Student: The target is a bacterial 4Fe-4S dicluster domain-containing protein: MDRSTEPDAPKKTPATIAIREEWCKGCEFCVTYCPREVLAMQGSLAVAVKPEQCTRCQICVWICPDFAIKVT

The starting nanobody, numbered sequentially along its chain, is: QVQLVESGGGLVQAGGSLRLSCAASRRDSNLILMAWFRQAPGKEREFVAKILVKPGVTTYGDSVKGRFTISRDNAEYLVYLQMDSLKPEDTAVYYCAALYREYDGGYRYYFKYWGQGTQVTVSS

Here is the predicted structure of the unmutated complex.
């Protein structure tokens, strides 16, 4: 299980944000909730547009109804 | 400060049903979602179900889809887990948890509040 429930820890490397396009339904929750504006909609799919701004808070992982997003 | 209290656990025969409840001690607009997790002895904690506080969208772990239903009573700050068609593999301590938004120069999100757990035992 790679869905973390623990508080974020700072990391020195850029975050890797993987989005399973076949699972994404275009609900936009992840874009709405991202506090760093890392994600945006490209058509009906969520994409990472500012991955360097990611703090690994994991809200996008947990807010996604389909668990389409993984942040490492 | 929010306290979460689970109830409704117990012993049940395979194929039976139980309903777990999780009561939050107060309303808090920074609670983003409520979730159930479970942990069996010797295993890692497993996601079971979650419900977004607004707009009430639900998600289930693969092992419980079609058998478990999470729901919420907004007026009483209650979250329920209806567990049907129970199997011995569902035996675990079940935990209610709340994902909380905290602001300290920026927003942080984490499972801040956890219940103490309620035991569910499914006998064959």
């Amino acid at each position: 299980m790679d869905r973390s429930t623990e508080p974020d820890a700072p990391k020195k490397t850029p975050a890797t944000i993987a989005i399973r396009e076949e699972w994404c339904k275009g609900c936009e929750f992840c874009v709405t909730y991202c506090p760093r504006e890392v994600l945006a909609m490209q058509g009906s799919l969520a994409v990472a547009v500012k991955p360097e701004q990611c703090t690994r808070c994991q809200i996008c992982v947990w807010i996604c109804p389909d668990f389409a997003i993984k942040v490492t | 400060q929010v306290q979460l209290v689970e109830s409704g656990g117990g012993l049940v025969q395979a194929g039976g049903s139980l309903r777990l409840s999780c009561a939050a001690s107060r309303r808090d607009s920074n609670l983003i979602l409520m979730a159930w997790f479970r942990q069996a002895p010797g295993k890692e904690r497993e996601f079971v179900a979650k419900i977004l506080v607004k707009p009430g969208v639900t998600t289930y772990g693969d092992s419980v889809k079609g058998r478990f239903t999470i729901s919420r009573d907004n007026a009483e700050y209650l979250v329920y887990l209806q567990m049907d068609s129970l199997k011995p593999e569902d035996t675990a301590v079940y935990y209610c948890a709340a994902l909380y938004r905290e602001y300290d120069g920026g927003y942080r999100y984490y499972f801040k509040y956890w219940g103490q757990g309620t035991q569910v035992t499914v006998s064959s």

Tutor: Every structure here, and every gain, loss or neutral effect, is a computational estimate rather than a measurement.

Student: Do Y109F and F111G together give a gain of affinity?

Tutor: No, predicted affinity falls. In the binder's CDR3, Y109 lies against target P35, C57 and I59, and F111 against target T5 and W62. The mutant has no reliable pose. Losing a whole ring at 111 may matter more than losing a hydroxyl at 109, but the two are not separated.

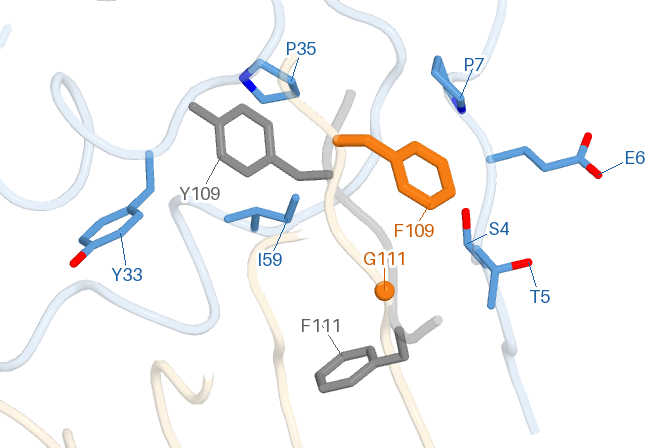
Y109F and F111G near target T5, P35 and I59, with old side chains gray, new ones orange and target residues blue. Each close-up shows one of several predicted models, with close polar atoms joined by dashes; the discussion ignores those that don't recur across predictions.

Student: Does V57E weaken binding?

Tutor: Yes, in the prediction it does. V57 in CDR2 rests on target F29 and P65, and with glutamate the pose becomes uncertain. A charge probably sits poorly between those nonpolar rings.

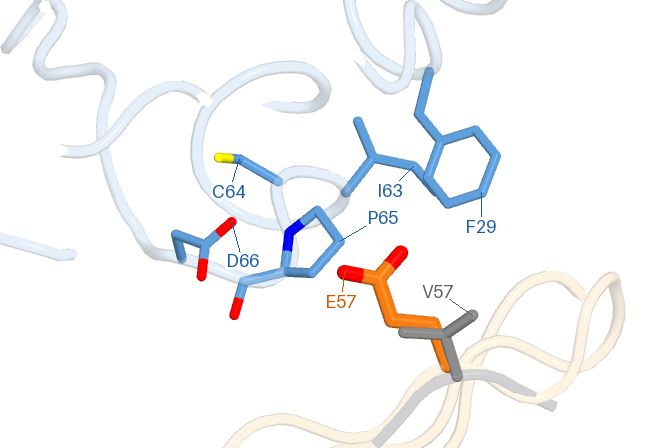
V57E overlaid on the earlier pose, near target F29 and P65.

Student: Does Y109V render the binder less effective?

Tutor: Yes, it is predicted to be less effective, with no dependable pose. Valine may be too short to cover target P35, C57 and I59 as tyrosine does. The starting sequence remains the working design.

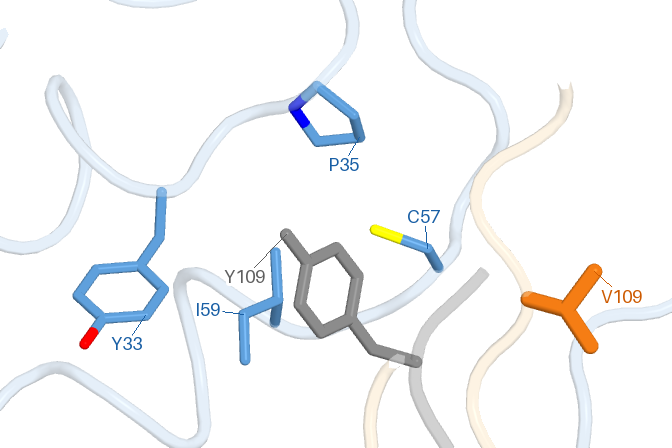
Y109V overlaid on the earlier pose, near target P35, C57 and I59.

Student: Is P55Y bad news for binding?

Tutor: No, the prediction is good news, and this becomes the working design. Tyrosine keeps proline's contact with target F29 from CDR2, while binder I32 gains one with target I63. The larger ring or a freer backbone may help the loops settle.

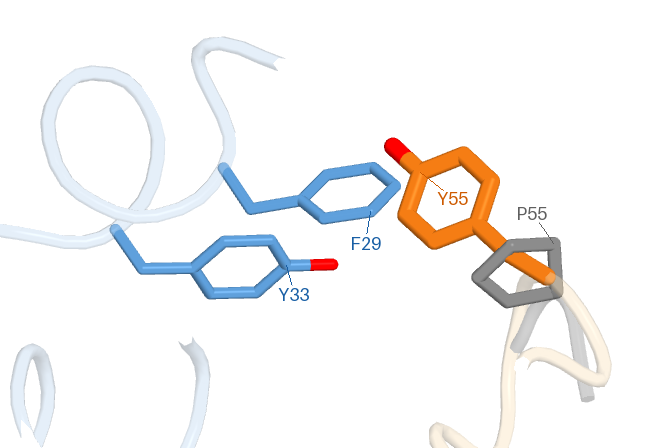
P55Y beside target F29 and Y33.

Student: Do Y110E and F111I raise affinity?

Tutor: No, computed affinity drops sharply. In the working design, Y110 touches target Q58 and F111 touches target W62; the mutant cannot be placed with confidence. Either the new charge or the loss of aromatic surface could be responsible.

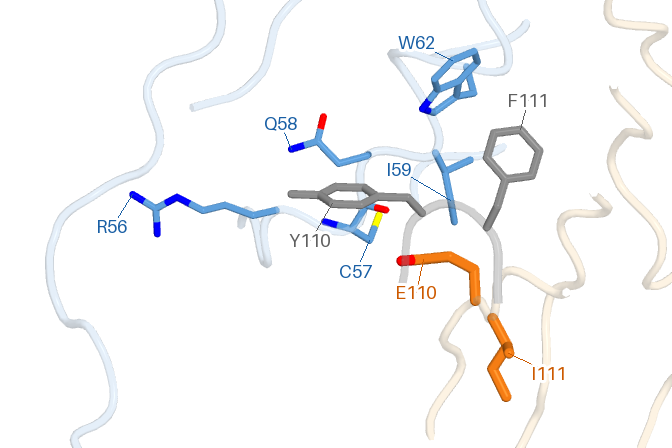
Y110E and F111I overlaid on the earlier pose, near target Q58, I59 and W62.

Student: Does R108V weaken binding?

Tutor: No, predicted binding looks unaffected. R108 in CDR3 only grazes target T55 and C57. Valine nestles against C57, apparently to little benefit, and the mutation is not kept.

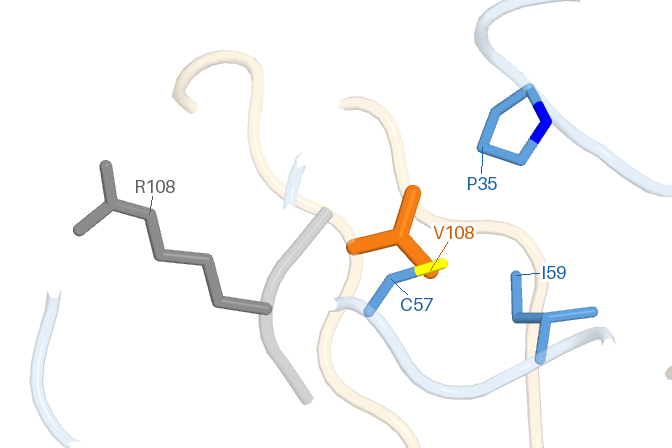
R108V near target P35, C57 and I59, with the old binder overlaid on the new pose.

Student: Does L52I make the binder less effective?

Tutor: No, it is modelled as more effective and joins the working design. Both side chains meet target F29 and I63 from CDR2, while binder L33 switches from target W62 to I63. Isoleucine branches closer to the backbone, which may suit this hydrophobic patch better.

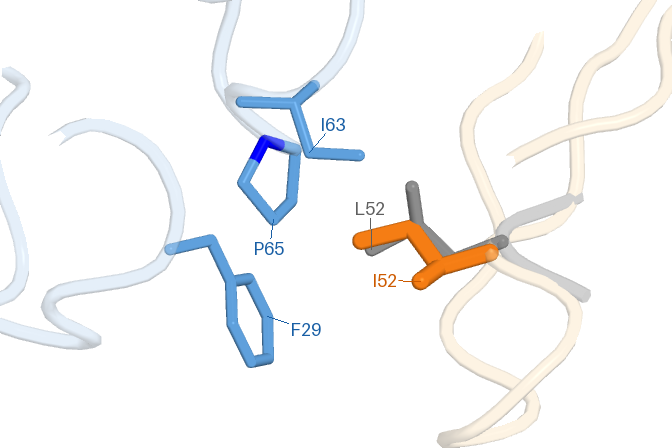
L52I among target F29, I63 and P65.

Student: Is T59I bad news?

Tutor: Yes, very bad news in the prediction. T59 in CDR2 hydrogen-bonds to the backbone of target P65 and leans on P65 and F67. Isoleucine has no hydroxyl to offer that backbone, a plausible reason why no trustworthy pose emerges.

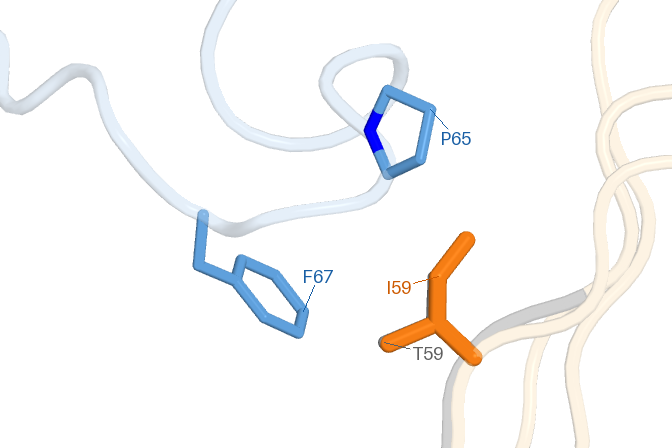
T59I overlaid on the earlier pose, beside target P65 and F67.

Student: Is Y107A a gain-of-affinity mutation?

Tutor: No, predicted affinity is essentially unchanged. Y107 in CDR3 touches target P35 and T55, whereas alanine makes no lasting contact. The ring seems dispensable at this stage, though the working design retains it.

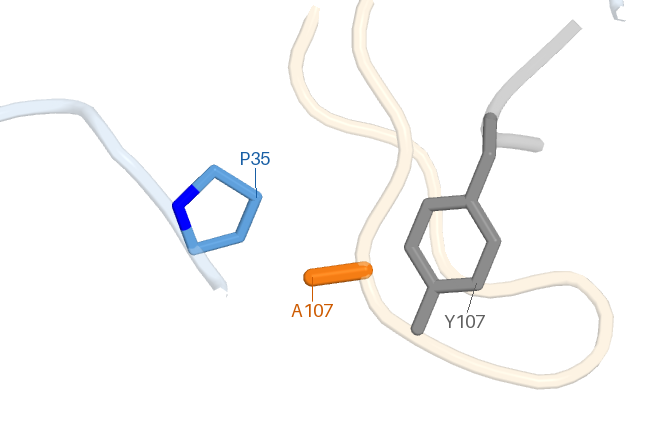
Y107A near target P35, with the old binder overlaid on the new pose.

Student: Do Y55R and Y109W weaken binding?

Tutor: Yes, they are expected to. Y55 by now reaches target F29 and Y33, and arginine keeps only F29. Y109 merely brushes target C57, and tryptophan finds no stable partner. The pose moves and binder R101 meets target Y33, so the cost is hard to assign to either mutation.

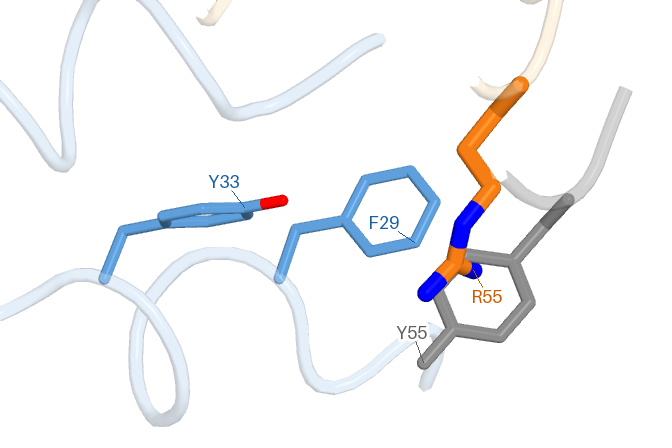
Y55R beside target F29 and Y33.

Student: Do L99I and Y109H leave the binder less effective?

Tutor: No, more effective by prediction, and both enter the working design. In CDR3, L99 touches target I59, while isoleucine reaches both I59 and W62. H109 gives up tyrosine's faint contact with target C57. The binder repositions, bringing its L33 onto target W62 and its R101 onto target Y33. Better packing around W62 could explain the gain, but neither mutation is tested alone.

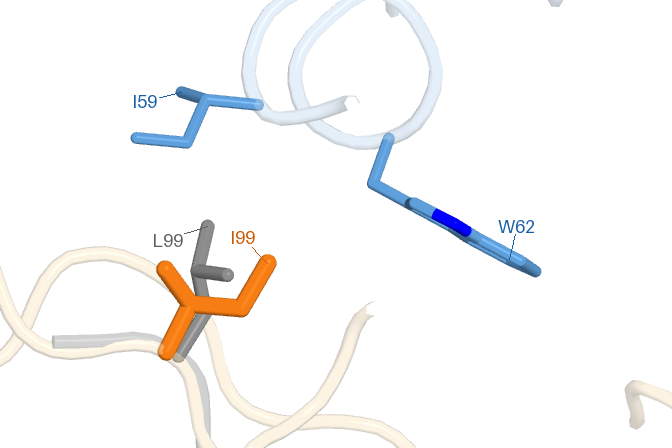
L99I against target I59 and W62.

Student: Is K54Y bad news for binding?

Tutor: Yes, the computed result is bad news. Lysine and tyrosine at this CDR2 position both just skim target Y33. The pose shifts, but the contacts do not explain the loss.

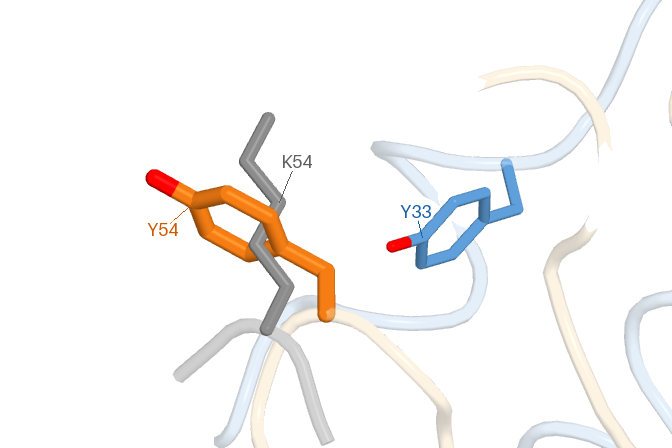
K54Y near target Y33.

Student: Do K54G and Y103W improve affinity?

Tutor: No, they greatly reduce predicted affinity. Glycine loses K54's light touch on target Y33, tryptophan loses the contact between CDR3's Y103 and target C57, and binder L33 leaves target W62. A looser CDR2 or an ill-fitting larger ring could each contribute.

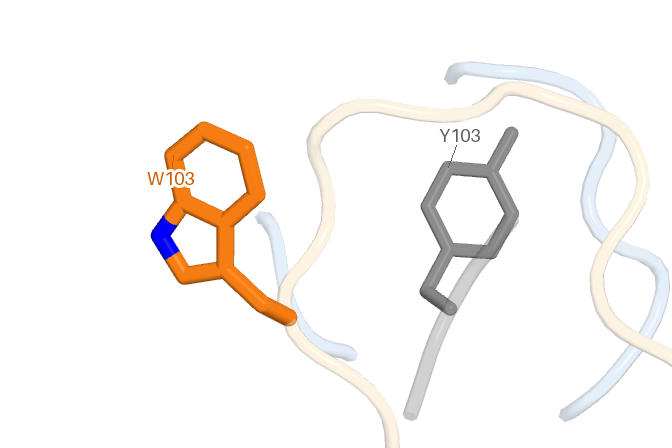
Y103W, with the old binder overlaid on the new pose and no target residue close enough to draw.

Student: Do Y110F and F111V weaken binding?

Tutor: Yes, severely in the model. Residue 110 moves from target Q58 to P35 and I59, and valine loses F111's hold on target W62. The binder shifts, and although its K112 reaches W62, its F47 leaves W62, its K50 comes off target F67, and its T59 loses the hydrogen bond to target P65. Every mutant replacing F111 fares worse, suggesting that ring matters, though each has a second mutation.

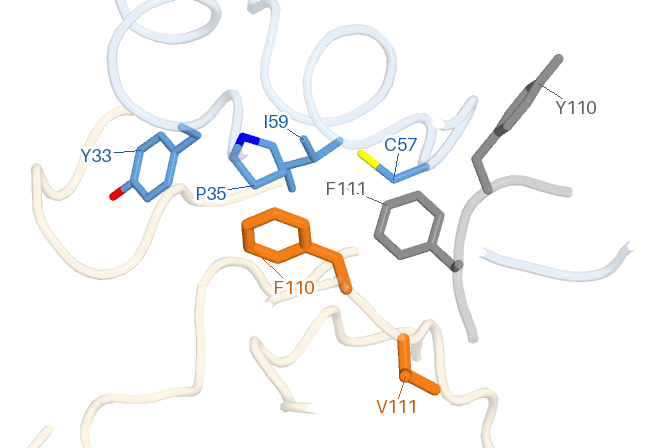
Y110F and F111V near target P35 and I59, with the old binder overlaid on the new pose.

Student: Do I32L and Y55L make the binder less effective?

Tutor: Yes, far less effective, as predicted, and no convincing pose is found. I32 in CDR1 sits against target Y33, and Y55 against target F29 and Y33. Leucine keeps both positions hydrophobic, so shape may be the problem at either.

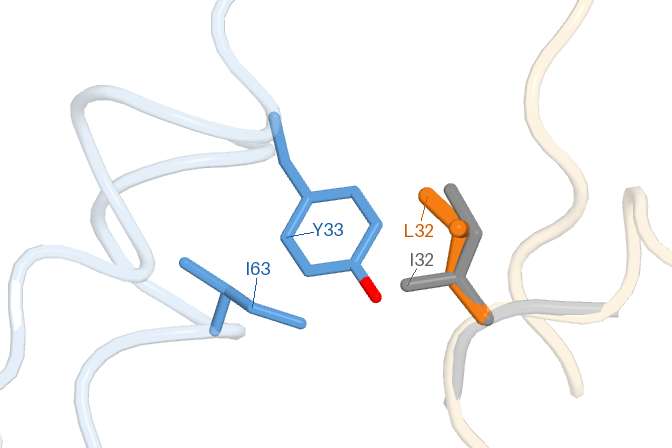
I32L overlaid on the earlier pose, near target Y33 and I63.

Student: Is S29D bad news?

Tutor: No, the prediction is neither good nor bad. Neither serine nor aspartate at this CDR1 position stays in contact with the target, which probably explains why the charge is tolerated. It is not carried forward.

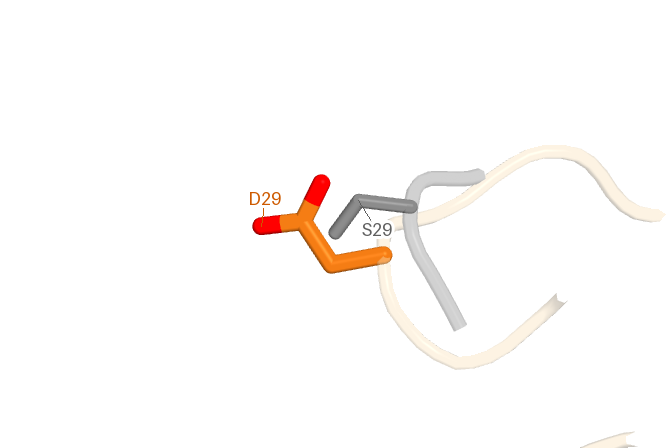
S29D, with no target residue close enough to draw.

Student: Is G106L a gain-of-affinity mutation?

Tutor: No, computed affinity is about the same. G106 in CDR3 hardly reaches target T55 and R56. The pose changes, but leucine finds no consistent contact, so its bulk seems to go unused. The working design keeps glycine.

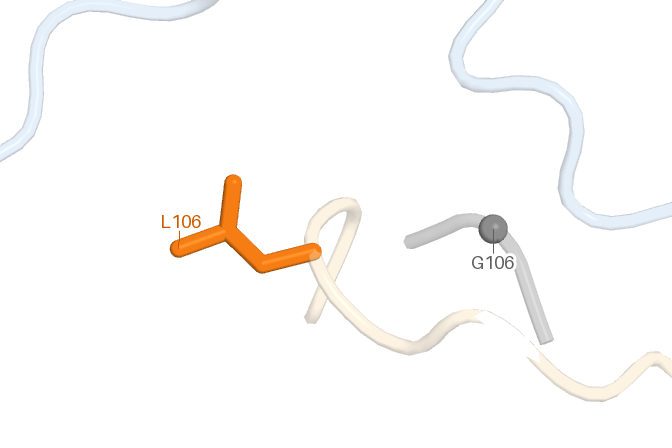
G106L, with the old binder overlaid on the new pose and no target residue close enough to draw.

Student: Does I32N weaken binding?

Tutor: Yes, predicted binding is much weaker, and the pose is unresolved. A polar amide replaces the hydrocarbon that lies on target Y33. This lone mutation suggests that the site needs nonpolar packing; the earlier leucine mutant hints, less cleanly, that shape counts too.

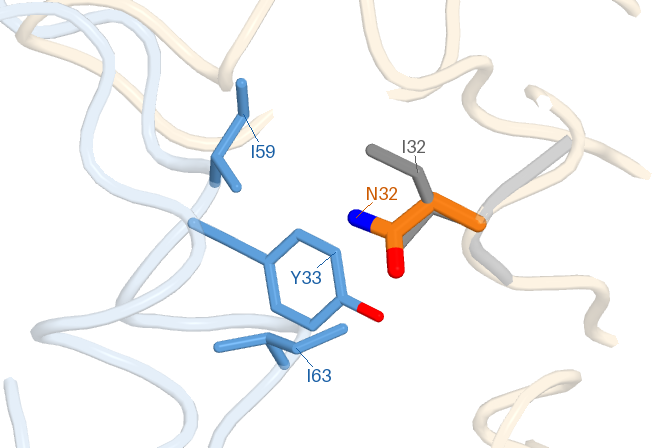
I32N overlaid on the earlier pose, near target Y33, I59 and I63.

Student: Do Y55N and Y110I render the binder less effective?

Tutor: No, they are predicted to make it more effective, and both are kept. Asparagine gives up Y55's packing on target F29 and Y33, only grazing F29. Isoleucine at 110 keeps target Q58 and adds I59 and W62. As the pose shifts, binder Y107 settles on target P35, C57 and I59, while binder L33 leaves target W62 and binder R101 leaves target Y33. Broader CDR3 packing may outweigh those losses, but the two mutations' effects cannot be separated.

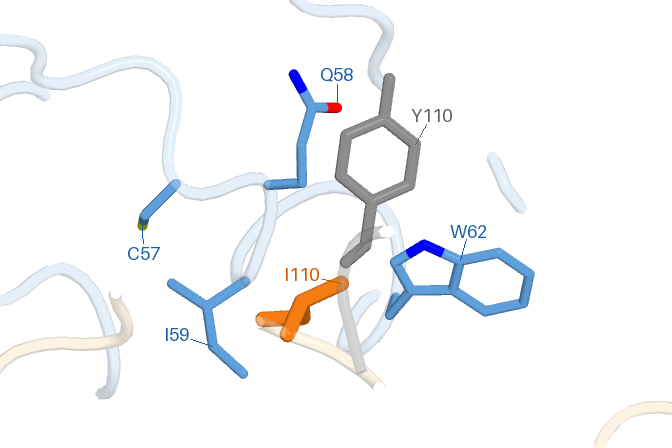
Y110I beside target C57, Q58, I59 and W62.

Student: Which design is best overall?

Tutor: That one, carrying L52I, P55N, L99I, Y109H and Y110I relative to the start. It is predicted to bind far better than the starting nanobody, with a confidently modelled interface. Its sequence is: QVQLVESGGGLVQAGGSLRLSCAASRRDSNLILMAWFRQAPGKEREFVAKIIVKNGVTTYGDSVKGRFTISRDNAEYLVYLQMDSLKPEDTAVYYCAAIYREYDGGYRHIFKYWGQGTQVTVSS

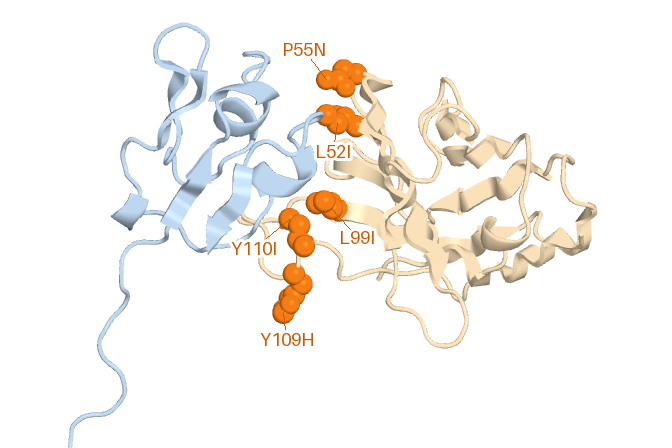
The final complex, with the target pale blue, the binder pale orange and side chains that differ from the start as orange spheres.

Student: What does this target want from a binder?

Tutor: The predictions favor hydrophobic cover for its helical residues. Target W62 is central, surrounded by binder framework residues F37 and F47, along with K50, I99, I110 and F111. Target I59 meets binder I99, Y107 and I110. Branched nonpolar side chains suit the neighboring surface: binder I32 on target Y33, L33 on I63, I52 on F29 and I63, and V57 on F29 and P65.

They also favor keeping the polar groups that reach the target's backbone: binder K50 hydrogen-bonds to W62 and C64, and binder T59 to P65, while both lie against target F67.

The changes to avoid are a negative charge at binder position 57, a polar residue at 32, loss of the hydroxyl at 59 and, less certainly, loss of the ring at 111. Changes at binder 54 also fare poorly, for unclear reasons. Binder positions 29, 106 and 108 tolerate the substitutions tried, while the best choice at 55 and 109 appears to depend on the rest of the design.